Side-chain changes in a minibinder for a bacterial UPF0235 protein

The target is the bacterial UPF0235 protein ENR50_01780.

Target sequence: MSHSWPREVYTLPALRETALGVLIKVRASPGASRERIAGVHGEALKVAVQAPPEKGKANEAIALAISRSLALRASQVKIHSGESSRDKWFHVEGLSLNEVKERLTGLLQTQP

Starting minibinder: PEYVPVTDSEYDAVEAMVQEVVDEYYGGQEDGLKWTWTFTVLKEPIYDKNGEVKEYAYHVDVDLVQKDGDVAAMRVILRRPASEQQ

Modelled complex:
């Protein structure tokens, strides 16, 4: 019985559809050496930013990082909840659930 | 890509693998936050230089939903040598 075929697994973060867009679950990594989308940690998109963790600076930097990675305007991405938590939700306006899935899949499958 | 039929035993094997992967990446059912899931699978023959099948690639797309409305997705690619079928 061969129940352990070689496999490649690509996951997406938790998402939630809203009337105007999509919520993306995010795990913040502030104080990083460079900005990047660092894969999926648990059910969250791990986003590394150079900004320090205090006074919302990391949250603003994360929103910008997401907007750049998804080819959106900065105004389309805003923190929704978890301002003081490592696990946060960001709202992406102007894309459907399927569009967000597609862009995230492309982004995460092409990571070095 | 070319796709060929998936046998019942292959489908069962893929389903078992999906359950394992879901448990690994989306486990944590102690607080009632269980993911339910569905999947599709497409089987692609991979040919050698002689035009004979050397392996199969199974392209598995998994959609997941939690009761509170959260969704997630996985893509799994499995590879199996053709010699494993009799």
């Amino acid at each position: 019985m061969s129940h352990s075929w070689p496999r490649e697994v690509y996951t997406l973060p938790a998402l939630r559809e809203t009337a105007l867009g999509v919520l993306i679950k995010v795990r913040a990594s502030p104080g990083a050496s460079r900005e990047r989308i660092a894969g999926v940690h648990g059910e969250a998109l791990k986003v590394a930013v150079q900004a320090p963790p205090e006074k919302g600076k990391a949250n603003e930097a994360i929103a910008l990082a997401i907007s750049r990675s998804l080819a959106l305007r900065a105004s389309q991405v805003k923190i929704h909840s978890g301002e003081s938590s490592r696990d946060k939700w960001f709202h992406v306006e102007g894309l459907s659930l399927n569009e967000v899935k597609e862009r995230l899949t492309g982004l995460l499958q092409t990571q070095p | 890509p070319e796709y060929v039929p998936v046998t019942d035993s292959e489908y069962d094997a893929v389903e078992a693998m999906v359950q394992e992967v879901v448990d690994e990446y989306y486990g944590g059912q102690e607080d009632g936050l269980k993911w339910t899931w569905t999947f599709t699978v497409l089987k692609e023959p991979i040919y050698d230089k002689n035009g004979e099948v050397k392996e199969y690639a199974y392209h598995v797309d998994v959609d997941l939903v939690q009761k509170d409305g959260d969704v997630a997705a996985m893509r799994v690619i499995l590879r199996r040598p053709a010699s494993e079928q009799q």

All structures and binding outcomes here are computed predictions, not measurements.

The first design is R79Y, predicted to be a neutral change. This residue, on the binder's third strand, keeps its backbone hydrogen bond to target P6. Tyrosine also rests against target P6 and E8 and hydrogen-bonds to E8, but the extra contacts bring no clear benefit. The starting design remains the parent sequence, on which changes are made until one improves it.

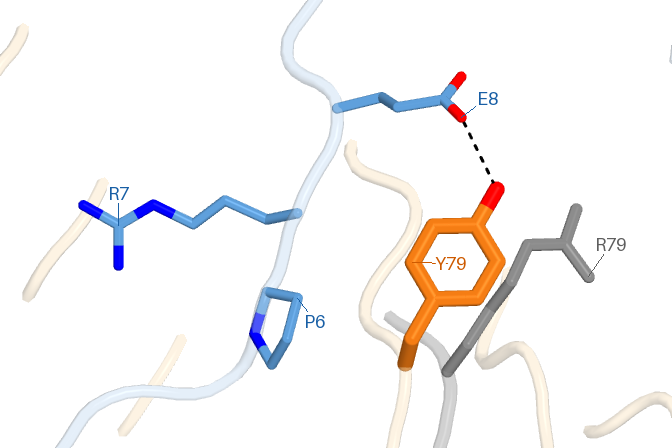
R79Y beside target P6, R7 and E8, with the old side chain gray, the new one orange and target residues blue. The close-ups each come from a single predicted structure, whose polar contacts are dashed; the text counts only contacts that most of the models share.

Against the parent sequence, V21M+W35S+R80Q is predicted to give a poorer binder. On the first helix, valine sits against target R7 and V9, which methionine only grazes. Serine loses the hydrogen bond and packing that loop residue W35 offers target E43, while Q80 still meets target W5. Either loss could explain the result, and the changes are dropped.

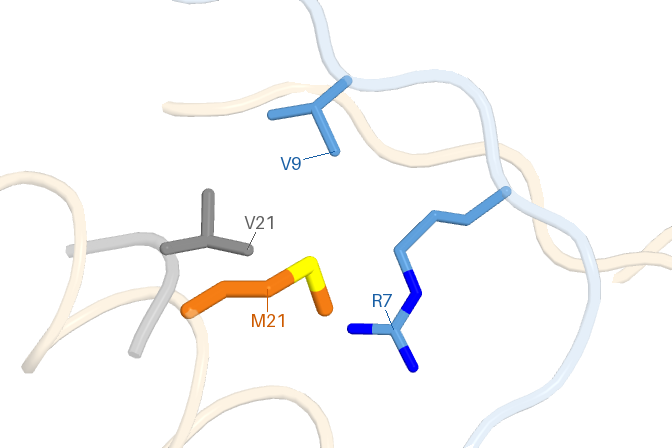
V21M near target R7 and V9.

Predicted affinity after Y58K+R75G+R79K is far lower, with no reliable model of the complex. In the parent sequence, Y58 lies against target W5, and R75 and R79 pair their backbones with target Y10 and P6. Flexible glycine may destabilize that strand, though its effect cannot be separated from the others.

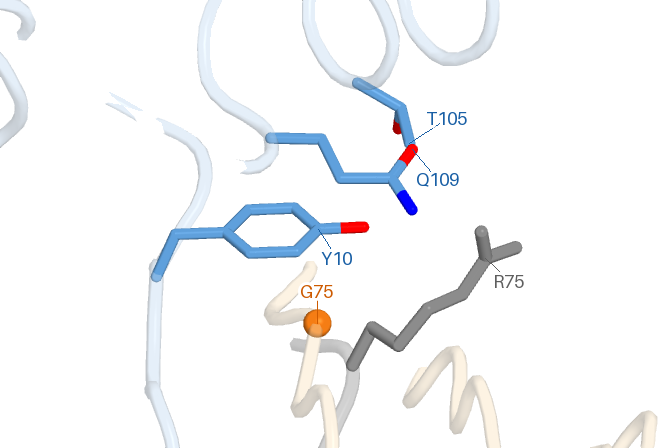
R75G with target Y10, T105 and Q109.

In models of the complex, E20Q+M74D+I77H binds far less favorably, and its placement is uncertain. The changes remove the charge that pairs with target R7, put an acid where methionine touches target T11, and alter the residue whose backbone bonds to target E8. Burying aspartate is one plausible cost.

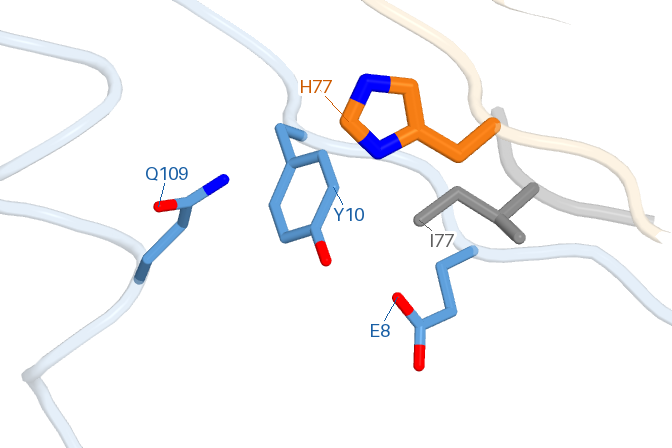
I77H with target E8, Y10 and Q109.

Next comes Y25R+R75E+E84D, expected to be a much looser binder. No trustworthy arrangement emerges, so only the old contacts offer clues: Y25 covers target V9 and T11, R75 lies along target Y10, and E84 hydrogen-bonds to target W5. Trading an aromatic ring for a charge beside the target's valine may be part of the problem.

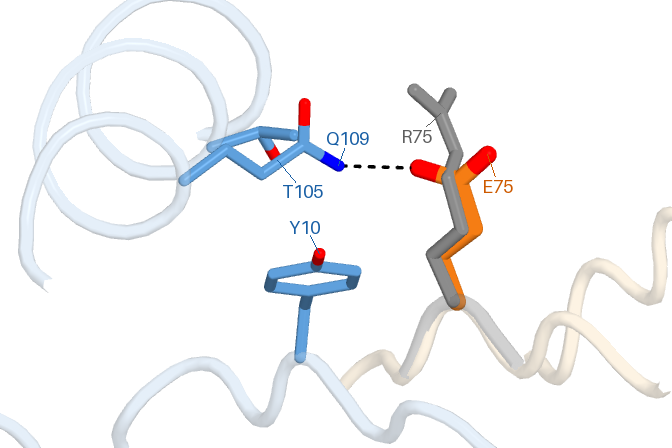
R75E with target Y10, T105 and Q109.

A73V likely disfavors complex formation, according to the prediction. Valine keeps alanine's backbone bond and packing with target L12 and also reaches target K101, while binder D68 loses its salt bridge to target R16. The local contacts do not explain the decline, and alanine stays.

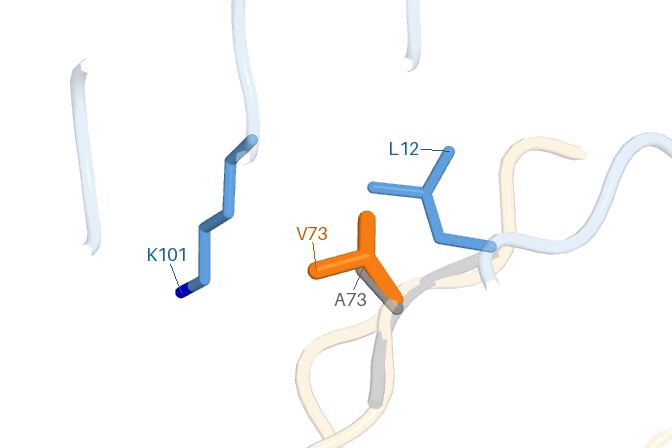
A73V beside target L12 and K101.

The computed verdict on Y26Q+V76A+R80Y is a setback. Glutamine gives up Y26's hydrogen bond to the target's L12 backbone and its contact with target E43. A76 still touches target V9 and Y80 still touches target W5, but binder Y25 trades target V9 for E43. Thinner nonpolar cover over V9 may add to the loss of the ring at 26.

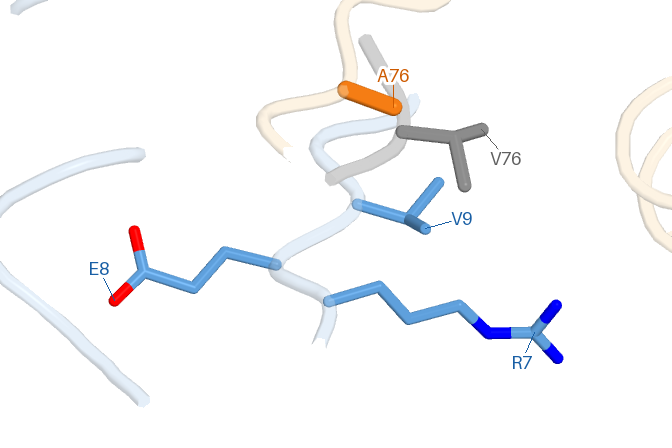
V76A with target R7, E8 and V9.

Compared with the parent sequence, I77L is predicted to leave binding about the same. Leucine preserves the backbone bond to target E8 and adds side-chain contact with it. The backbone seems to matter more here than the choice between these similar side chains, and isoleucine is retained.

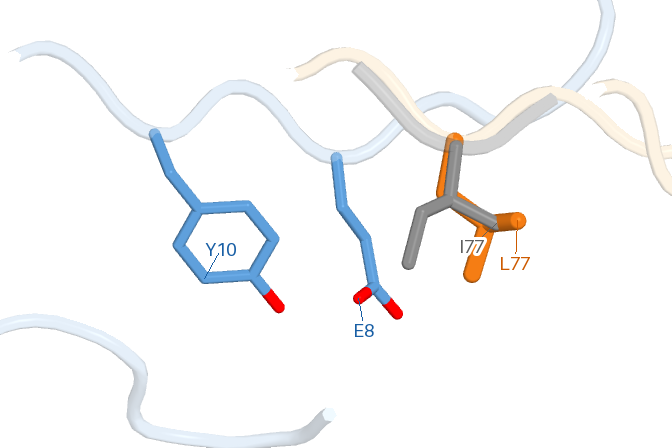
I77L beside target E8 and Y10.

Modelled affinity following V71K turns out lower. The backbone bond to target L15 survives, but valine's packing against target L15 and L97 disappears, as does the bridge from binder D68 to target R16. A pair of leucines is probably a poor setting for a charged side chain.

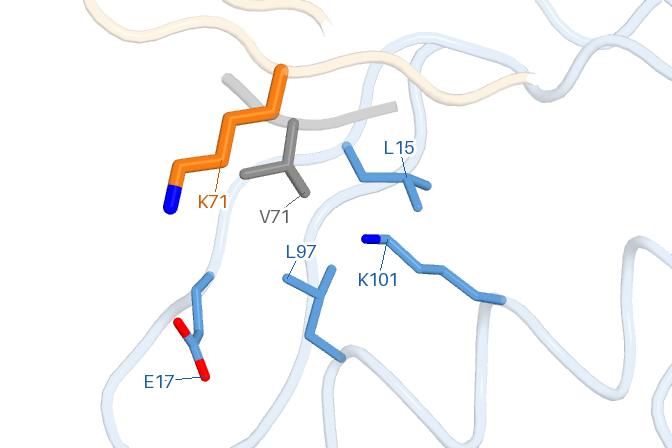
V71K with target L15, E17, L97 and K101.

In the predicted complex, D70T binds far more favorably than the parent sequence. This third-strand position exchanges a salt bridge with target R16 for packing against target A14, and binder M74 gains contact with target V9. Threonine suits strands and offers a methyl group, which may outweigh the lost charge, especially as binder D68 still pairs with R16. This design becomes the parent sequence.

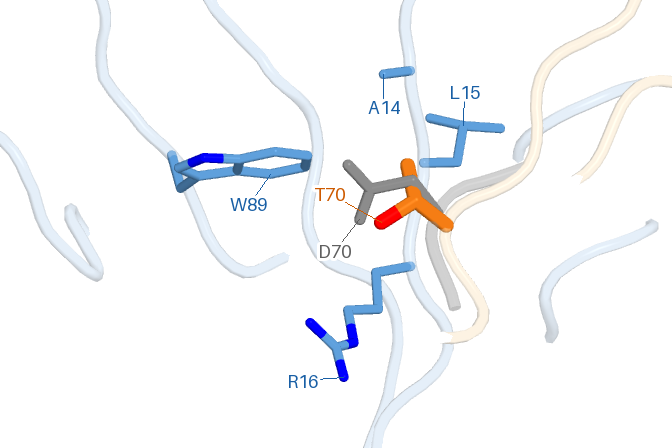
D70T with target A14, L15, R16 and W89.

The next design, Y25W+G69Y+A73K, is expected to bind much more loosely and cannot be placed with confidence. Every change adds bulk: at 25 over target V9 and T11, at 69 where glycine just brushes target L15 and R16, and at 73 against target L12. Crowding is possible, as is repulsion between the new lysine and target K101.

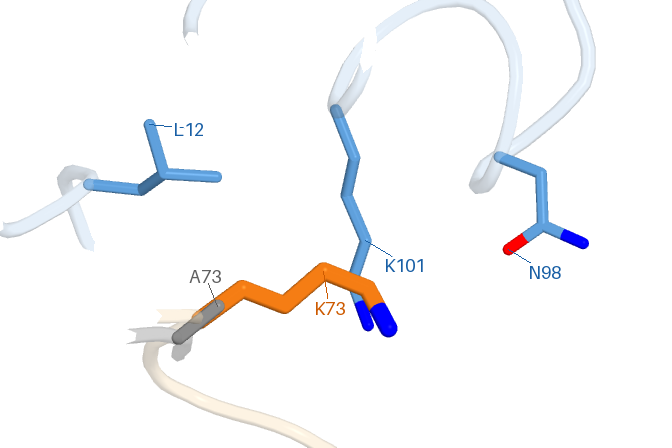
A73K, laid onto the earlier design's pose, with target L12, N98 and K101.

D63E+D68T+R80L likely leaves modelled complex formation about unaffected. Glutamate at 63 maintains the salt bridge to target K101, and leucine at 80 maintains contact with target W5. Threonine at 68 largely lets go of target R16, so that bridge may be dispensable, unless the other changes compensate. None is carried forward.

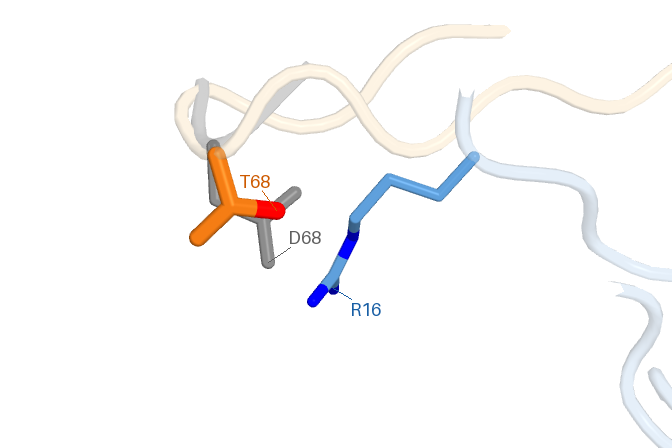
D68T beside target R16.

For V21I+Q66R+R80Q, the prediction is an improvement. The slightly larger isoleucine still fits against target R7 and V9, and Q80 stays on target W5, now joined by binder M17. On the second strand, where Q66 has no lasting contact, arginine forms a salt bridge with target E43, despite lying near the positive target R16. Binder E30 also pairs with target K25, while nearing the negative E43. Better packing and new charge pairs may both help, but no change is isolated. All three enter the parent sequence.

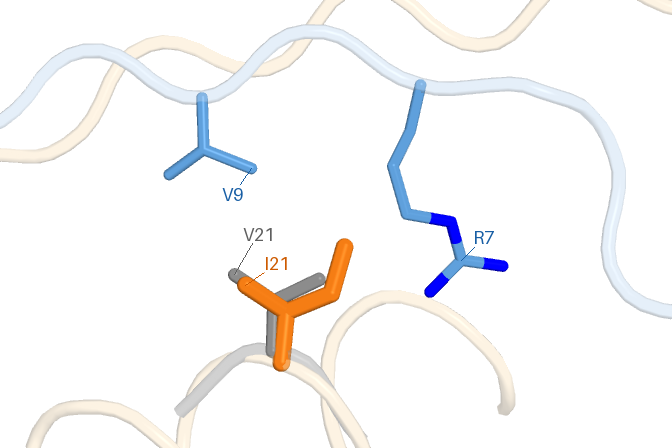
V21I near target R7 and V9.

Against this new parent sequence, A73L is predicted to leave binding essentially unchanged and is not kept. Leucine makes the same backbone bond and packing with target L12 as alanine. Size alone therefore seems not to explain the earlier valine result, although the parent sequence differs between the two.

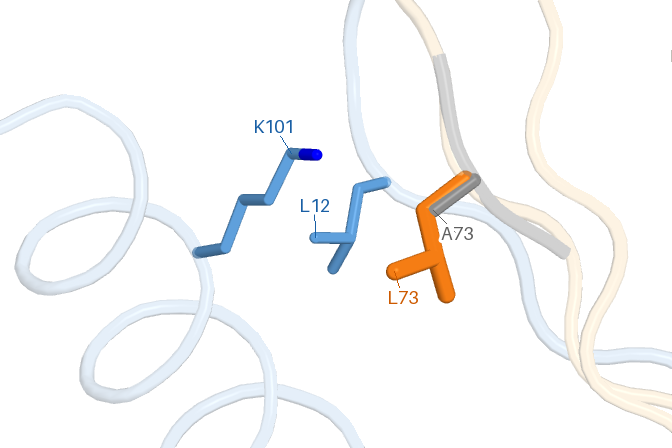
A73L beside target L12 and K101.

Computed affinity after L78N is lower. Leucine lies against the ring of target W5, whereas asparagine hardly reaches it. Binder M17 and Y58 also lose W5, and binder R79 loses its backbone bond to target P6, despite some new contacts elsewhere. Leucine probably holds together a nonpolar cluster around the tryptophan.

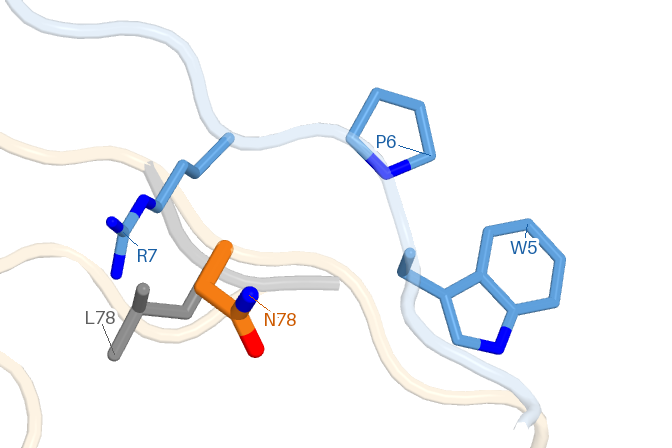
L78N with target W5, P6 and R7.

When modelled with the target, T70Y+V71W+A73Y binds far less favorably. Y70 exchanges threonine's contact with target A14 and hydrogen bond to target R16 for packing on target R16 and W89. W71 and Y73 keep their partners, and Y73 adds target K101, but binder E30 loses its bridge to target K25. Three large rings may strain the fit, though the contacts do not account for so large a drop.

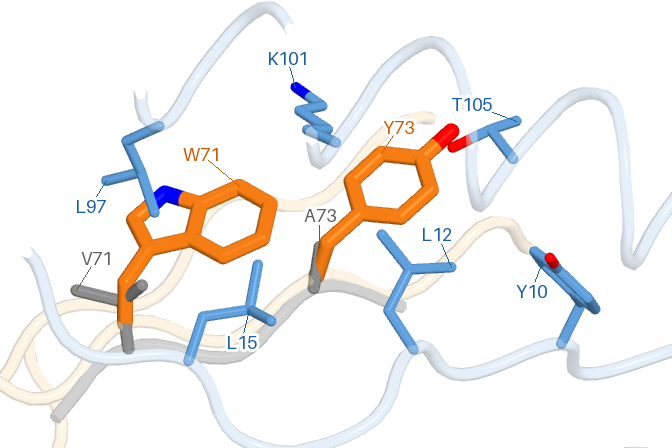
V71W and A73Y with target Y10, L12, L15, L97 and K101.

With R66Q+G69D+E84G, the expected result is a much looser binder. The salt bridge from 66 to target E43 and the hydrogen bond from 84 to target W5 both vanish, along with binder E30's bridge to target K25. D69, like glycine, only skims target L15 and R16. The lost polar contacts probably matter, but their shares are unknown.

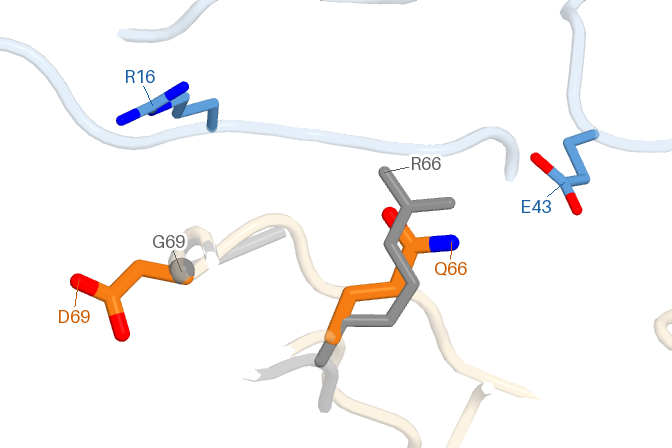
R66Q and G69D with target R16 and E43.

The best design overall carries V21I+Q66R+D70T+R80Q. It is predicted to bind far better than the start, with a confidently modelled interface.

Final sequence: PEYVPVTDSEYDAVEAMVQEIVDEYYGGQEDGLKWTWTFTVLKEPIYDKNGEVKEYAYHVDVDLVRKDGTVAAMRVILRQPASEQQ

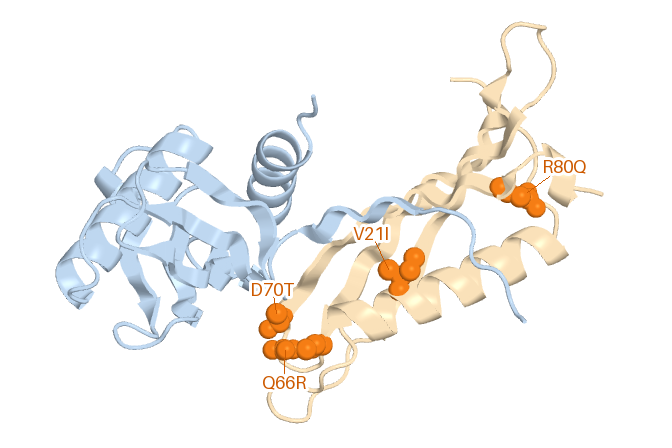
The final complex, with the target pale blue, the binder pale orange and side chains that differ from the start as orange spheres.

The predictions favor a binder that lays a strand alongside the target, with positions 71, 73, 75, 77 and 79 bonding through their backbones to target L15, L12, Y10, E8 and P6. Single changes give the clearest preferences: threonine over aspartate at 70, valine over lysine at 71, and leucine over asparagine at 78. Position 73 accepts alanine or leucine, 77 isoleucine or leucine, and 79 arginine or tyrosine.

Combined changes suggest, less firmly, isoleucine at 21, tyrosine at 25 and nonpolar residues at 74 and 76 around target V9. They also point to Y26, W35 and R66 around target E43, and E84 beside target W5, while position 80 reaches W5 with varied side chains. The models argue against charged or polar replacements at the nonpolar contacts of 71 and 78, and more tentatively against glycine or glutamate at 75 and several bulky additions at once between 69 and 73.